Student: The target is a CRISPR-associated protein from Vibrio breoganii.

Target sequence: MTTYLVTRHPATVDWILQQGIQVDINLEHLACLDQIKAGDVVIGVLPITIVCQLNELGAEYIHFGLNVPREFRGKEISLEDLERFSPRLETFFVQRGS

Starting nanobody sequence: QVQLQESGGGLVQAGGSLRLSCAASGTLGNLLLTGWYRQAPGKERELVAGIFNSGYTFYADSVKGRFTISRDNAKNTVYLQMNSLKPEDTAVYYCAVMMRSGESSNLIEWYWGQGTQVTVSS

The two are predicted to dock like this:
Amino acid sequence: MTTYLVTRHPATVDWILQQGIQVDINLEHLACLDQIKAGDVVIGVLPITIVCQLNELGAEYIHFGLNVPREFRGKEISLEDLERFSPRLETFFVQRGS
Amino acid sequence: QVQLQESGGGLVQAGGSLRLSCAASGTLGNLLLTGWYRQAPGKERELVAGIFNSGYTFYADSVKGRFTISRDNAKNTVYLQMNSLKPEDTAVYYCAVMMRSGESSNLIEWYWGQGTQVTVSS
């Protein structure tokens, strides 16, 4: 089992580590899914179609949620600021519709 | 290659204090975090306290106000000062170092110490 964290934001990396989660690989973006195997865990903010593909491979997706105030949009957020923006982790399983 | 040596564990009465040390040797890469974890019998390992390379510190709610993490960069050593110890603090305490491997690697390397027993008697 390999745990991937997909983010380019240093504060997100720090916050995830602060939760005691053992991250093995940090990627700024998920360019392809070839390395992802069944039983792996992927943490990030990914498009729903990519999450669906991860789930089809047997990987677990954990979504990083954050309520970013309007004045902070597009800015690098410090760990201190991030901690005030309701950071959370939620597991999603996504299937295509018929 | 990083090796971690914990010391300072032992038996102490409730309300007492202990100071744990974690000395790191070997080649340190791009350091992210040095942390203290603990594992009580029959329980999962849990994060107790950490210090980022920046010097920012954080604590689990159960130890906040009683434990203090600090770092001596000259000695590559991180300390955990444990005050007002309670029987529920009884556990094996592990030091862990998290670092990025190389400039082109996305790998986060985790190195663990062997652990030091802390036993708090009532």
């Amino acid at each position: 089992m390999t745990t991937y964290l997909v983010t380019r934001h240093p504060a997100t990396v720090d916050w995830i580590l602060q939760q005691g989660i053992q991250v093995d690989i940090n990627l700024e973006h998920l360019a392809c899914l070839d390395q992802i195997k069944a039983g792996d865990v992927v943490i990030g903010v990914l498009p729903i179609t990519i999450v669906c593909q991860l789930n089809e491979l047997g990987a677990e997706y954990i979504h990083f949620g954050l309520n970013v105030p309007r004045e902070f949009r597009g800015k690098e957020i410090s760990l201190e600021d991030l901690e005030r923006f309701s950071p959370r982790l939620e597991t999603f399983f996504v299937q295509r519709g018929s | 290659q990083v090796q971690l040596q914990e010391s300072g564990g032992g038996l102490v009465q409730a309300g007492g204090s202990l100071r744990l040390s974690c000395a790191a040797s070997g080649t340190l890469g791009n350091l992210l975090l040095t942390g203290w974890y603990r594992q009580a019998p029959g329980k999962e390992r849990e994060l107790v306290a950490g210090i980022f390379n920046s010097g920012y510190t954080f604590y689990a709610d159960s130890v906040k106000g009683r434990f203090t993490i600090s770092r001596d960069n000259a000695k590559n050593t991180v300390y955990l000062q444990m005050n007002s110890l309670k029987p529920e603090d009884t556990a094996v305490y592990y030091c862990a170092v998290m670092m990025r491997s190389g400039e082109s690697s996305n790998l986060i390397e985790w190195y663990w110490g062997q652990g030091t027993q802390v036993t708090v008697s009532s």

Tutor: Every structure and every effect on binding here is a computational prediction of the interface, not a measurement.

Student: Would the change F58K in the binder be expected to help or hurt the interaction with the target?

Tutor: Hurt, and badly, by the prediction. The binder's F58, in CDR2, rests against Q18 on a target helix. With lysine there, the binder can no longer be placed reliably on the target. A flat ring offers glutamine a broad surface, which a flexible, charged chain probably cannot replace. The starting design remains our template, the best design so far.

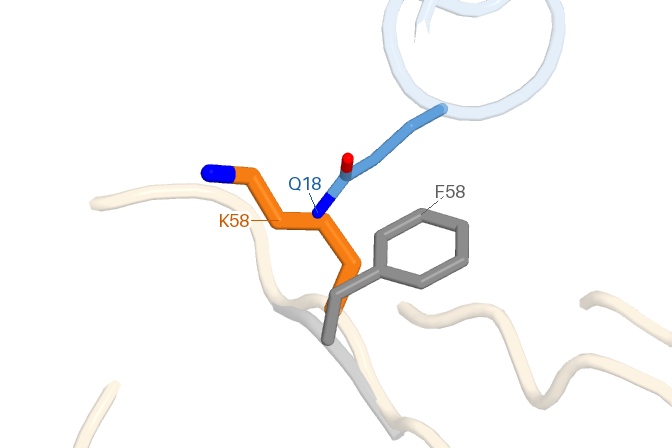
F58K near target Q18, overlaid on the template's pose, with the old side chain in gray, the new one in orange and the target in blue. Here and below, any dashes link polar atoms that lie close in one sampled model; the description keeps to bonds found in a majority of the models.

Student: Is F58Q predicted to let the binder engage the target more strongly?

Tutor: No, far less strongly, and again the prediction settles on no trustworthy complex. Two glutamines can in principle hydrogen-bond, but that possibility does not seem to make up for losing the ring against target Q18.

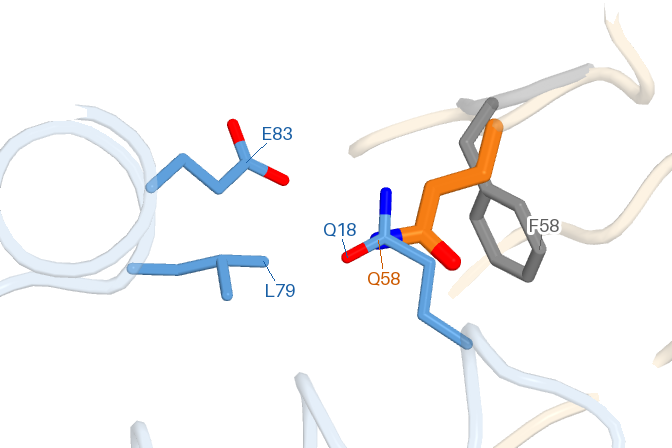
F58Q overlaid on the template's pose, with target Q18, L79 and E83.

Student: Would the mutant with Y56P and R100I be expected to bind less well than the template?

Tutor: Yes, much less well. In the template, binder Y56 lies against target L79 and hydrogen-bonds to target E83, while binder R100, in CDR3, touches and hydrogen-bonds to target N26. The mutant's placement is too uncertain to read contacts from. Neither new side chain can form those bonds, and proline may also distort CDR2, but the blame cannot be divided between them.

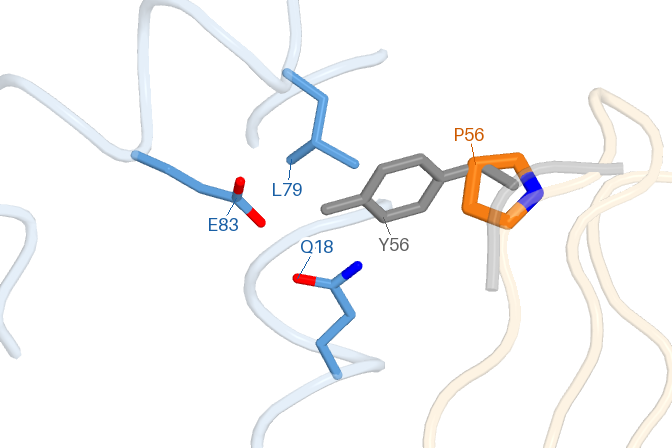
The Y56P change, with target Q18, L79 and E83.

Student: Would F58T tighten or loosen the predicted grip on the target?

Tutor: Loosen it, by a lot. The contact with target Q18 gives way to no dependable binding arrangement. Threonine is short and branches near the backbone, so it probably cannot cover the surface that the ring does.

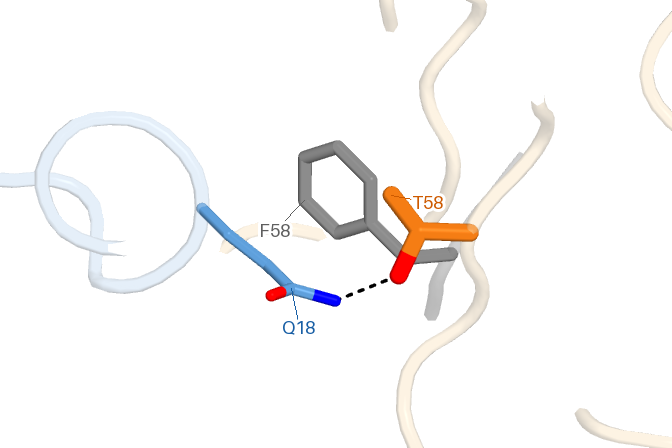
F58T beside target Q18.

Student: Quick question: do F58N and R100V together improve predicted binding?

Tutor: No, it gets far worse, with no clear position for the binder. This mutant gives up both the ring on target Q18 and the arginine that bonds to target N26. The other changes at binder position 58 suggest that losing the ring could be enough, though neither change is isolated here.

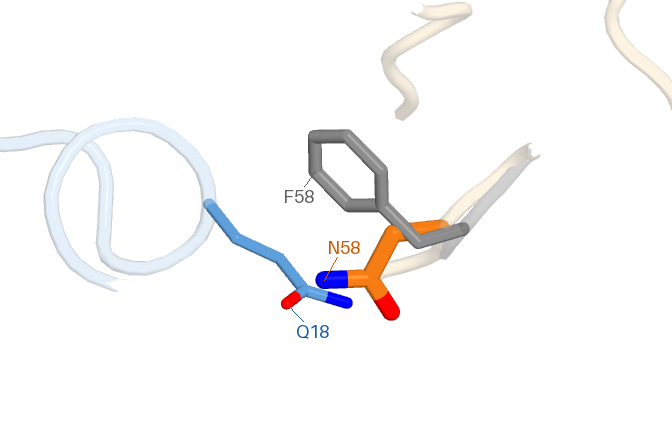
The F58N change overlaid on the template's pose, with target Q18.

Student: Would L33I help or hurt the modelled interaction?

Tutor: Hurt. The binder's L33, in CDR1, sits against target L17, and isoleucine keeps that contact. The losses are elsewhere: binder L32 leaves target L17, the binder's framework residue L47 leaves target Q18, and binder Y56 leaves target L79. Moving the branch closer to the backbone may shift how the binder seats, even though the side chain is just as nonpolar.

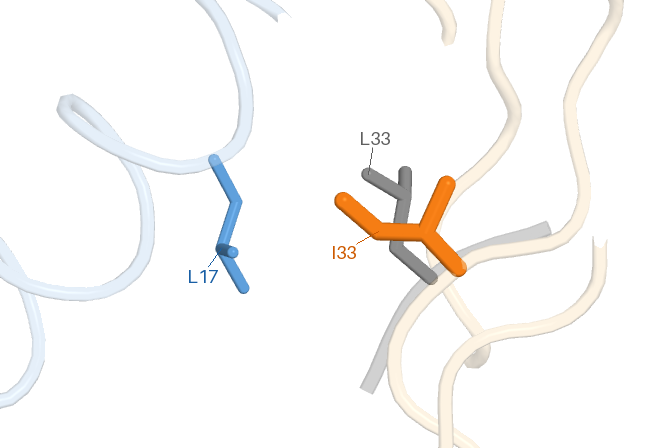
L33I beside target L17.

Student: Will F58L let the binder engage the target more strongly in the prediction?

Tutor: No, much less strongly. Where phenylalanine meets target Q18, leucine yields no reliable complex. Since leucine is also hydrophobic, greasiness alone seems insufficient, and the ring's size and flatness probably matter.

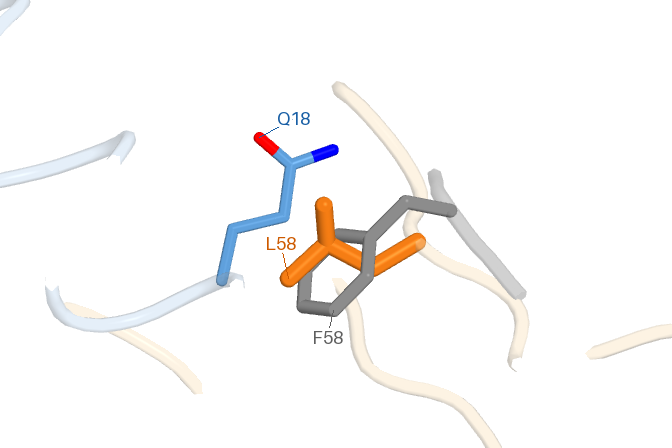
F58L overlaid on the template's pose, with target Q18.

Student: Would the mutant with L32I and I108G be predicted to bind less well than the template?

Tutor: Yes, far less well. In the template, binder L32 touches target L17, while binder I108 leans on target V23 and makes a backbone hydrogen bond with target D24. How the mutant would sit is unclear. Glycine removes the side chain that meets V23 and may make CDR3 too flexible to hold the backbone pairing, although L32I could contribute too.

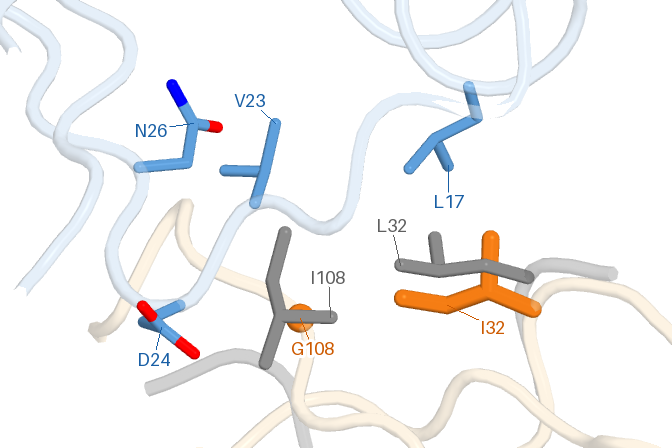
I108G and L32I overlaid on the template's pose, with target L17, V23, D24 and N26.

Student: Would Y56F tighten or loosen the computed grip?

Tutor: Loosen it considerably. The ring still lies against target L79, but without the hydroxyl the hydrogen bond to target E83 is gone. That hydroxyl is the only difference between the two side chains, so tyrosine's polar tip appears important in this template.

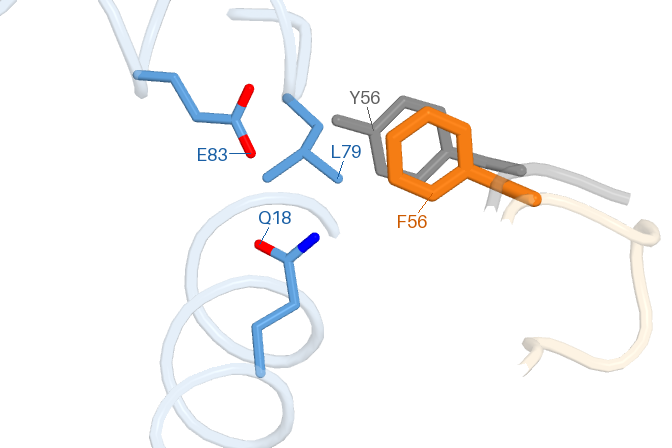
Y56F with target Q18, L79 and E83.

Student: Do N106S and L107I together make the binder bind better in the prediction?

Tutor: Yes, predicted binding goes up. Binder N106 pairs backbone to backbone with target N26 and touches target L27. Serine keeps the pairing, loses the L27 contact and adds a hydrogen bond to the backbone of N26. Binder L107 only grazes target D24 and I25, and isoleucine grazes just D24. Elsewhere, binder Y37 gains contact with target G20, while binder W110 loses target L17.

A short hydroxyl side chain may suit the exposed backbone of this target strand, but neither change can be credited alone. Both go into the template.

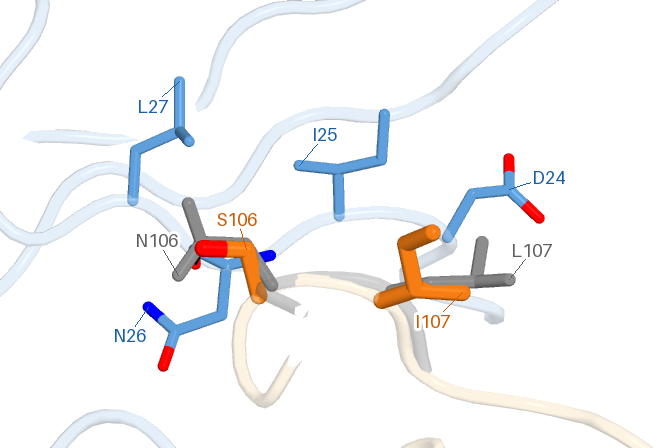
N106S and L107I with target D24, I25, N26 and L27.

Student: Would G102S be expected to help or hurt the interaction?

Tutor: Help, according to the prediction, so it joins the template. Neither glycine nor serine at this CDR3 position keeps any lasting contact with the target, though binder W110 regains target L17. Serine allows fewer backbone shapes than glycine, so it may act indirectly by steadying the loop.

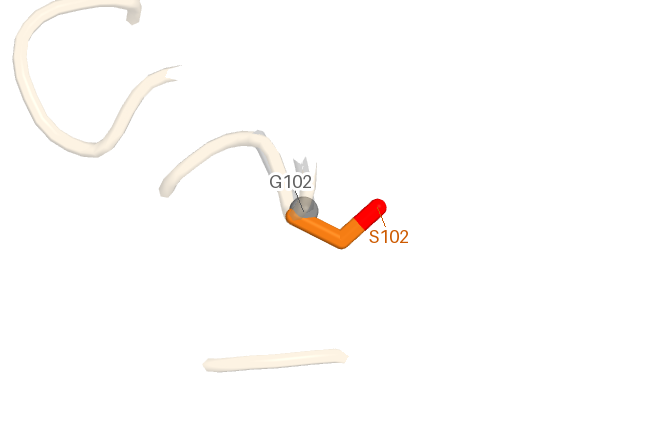
G102S, with no target residue close enough to be drawn.

Student: Is I108L predicted to let the binder engage the target more strongly?

Tutor: No, less strongly. Leucine keeps the contact with target V23 and the backbone bond to target D24, and now presses against D24 as well. Binder F52 also picks up target L17 and Q18, and binder M98 reaches target L17, but binder W110 loses target I21. Disturbing the tryptophan's seat may cost more than the new contacts return. More contacts need not mean a better fit.

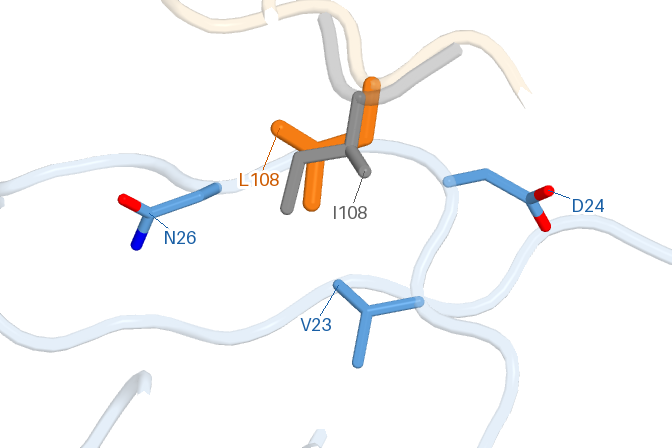
I108L with target V23, D24 and N26.

Student: Would F58Q, made on the current template, be expected to bind less well than that template?

Tutor: Yes, far less well. Without the ring against target Q18, the binder again has no convincing placement. The gains in CDR3 apparently do not make this CDR2 contact dispensable.

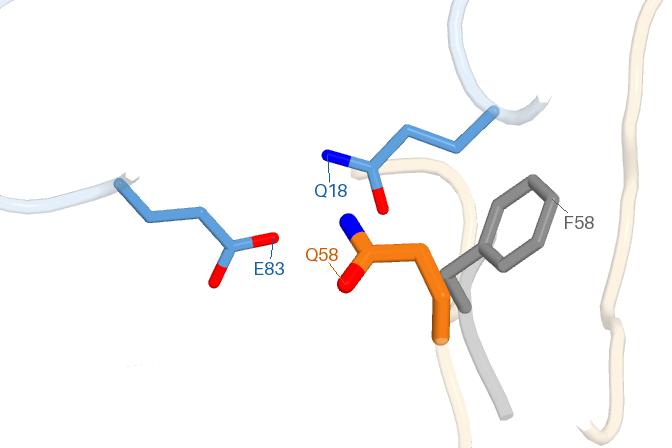
F58Q with target Q18 and E83.

Student: Would R100Y tighten or loosen the modelled grip?

Tutor: Loosen it. Tyrosine hydrogen-bonds to target N26 as arginine does, but binder S106 loses its additional bond to that residue's backbone. Both binder positions work on the same asparagine, and a stiff ring may share the space less easily than a flexible arginine.

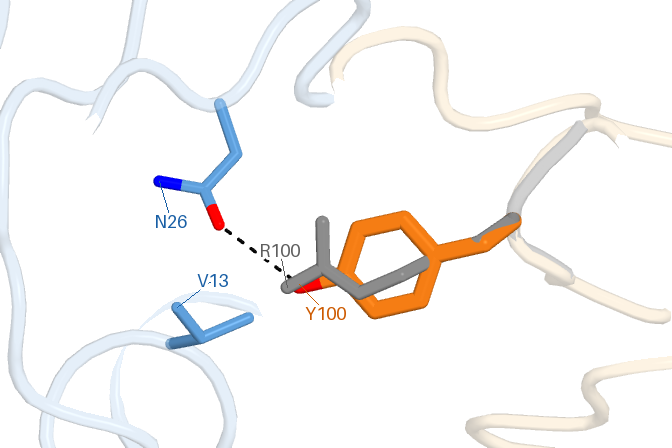
R100Y with target V13 and N26.

Student: Quick question: does F52S improve predicted binding?

Tutor: No, it gets worse. The binder's F52, in CDR2, lies against D14 on the target helix, whereas serine makes no consistent contact. Binder Y56 gains target Q18, but binder W110 loses target L17. The small side chain probably leaves a gap against the helix and lets the interface shift.

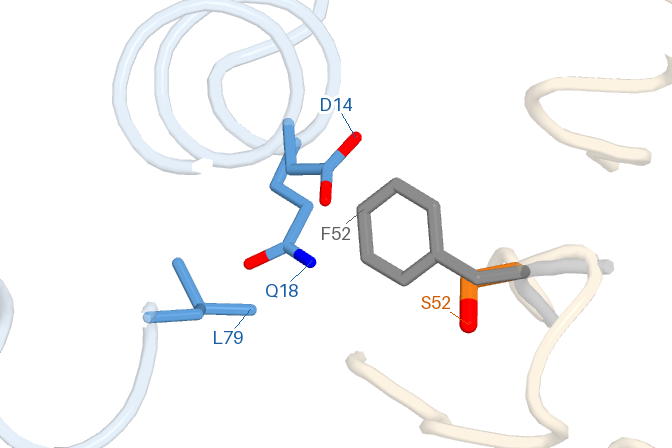
F52S with target D14, Q18 and L79.

Student: Would M98V help or hurt the predicted interaction?

Tutor: Help, and it is carried into the template. Neither methionine nor valine at this CDR3 position touches the target consistently, so the contacts do not explain the gain. Valine favors an extended backbone and might support the base of the loop, but that is conjecture.

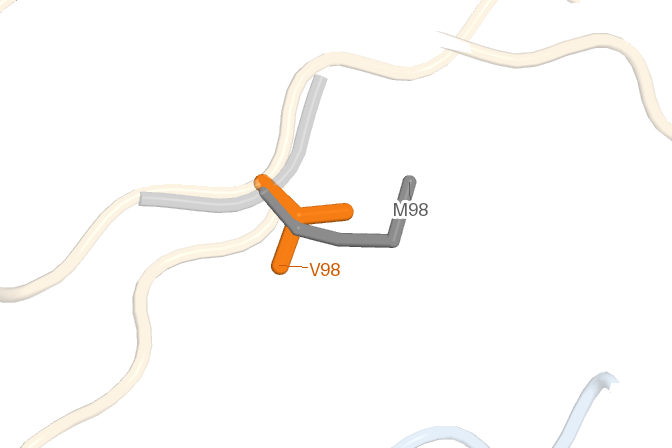
M98V, with no target residue near enough to be shown.

Student: Which design comes out best overall?

Tutor: The one carrying M98V, G102S, N106S and L107I, all in CDR3. It is predicted to bind far better than the starting design, and its interface is modelled with confidence.

Final sequence: QVQLQESGGGLVQAGGSLRLSCAASGTLGNLLLTGWYRQAPGKERELVAGIFNSGYTFYADSVKGRFTISRDNAKNTVYLQMNSLKPEDTAVYYCAVVMRSSESSSIIEWYWGQGTQVTVSS

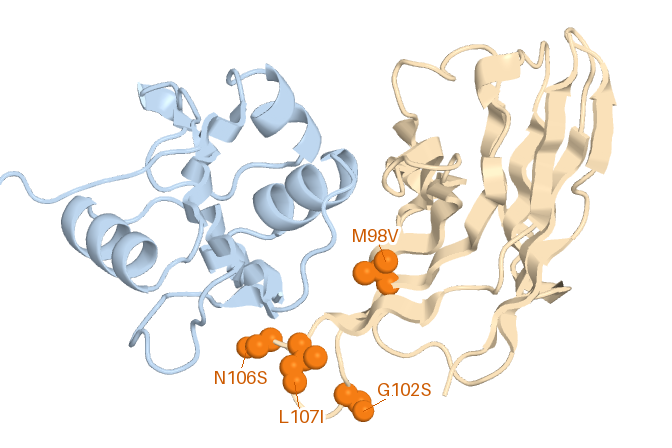
The whole final complex, with the target in pale blue, the binder in pale orange and the side chains that differ from the start as orange spheres.

Student: So what does this target want from a binder?

Tutor: Against the target's helices, the predictions favor aromatic side chains in CDR2: binder F52 on target D14, F58 on target Q18 and Y56 on target L79. Position 58 tolerates none of the charged, polar or aliphatic replacements tried. Position 56 prefers tyrosine to phenylalanine, although its bond to target E83 is not seen in the final model, so the reason is uncertain. The binder's L32 and L33 cover target L17, and its framework residues Y37 and L47 meet target G20.

Along the target's loop and strand, the predictions favor a CDR3 that combines nonpolar packing with bonds to the backbone. Binder W110 lies against target L17, I21 and Q22 and bonds to the backbone of target V23, though no mutant tests it directly. Binder I108 touches target V23 and N26 and pairs with target D24, while binder R100 and S106 both hold target N26.

The favored route is to keep those anchors and refine CDR3 around them, with valine at 98, serine at 102, and serine at 106 together with isoleucine at 107. The predictions argue against removing the CDR2 rings, putting tyrosine at 100, or treating leucine and isoleucine as interchangeable at 33 and 108.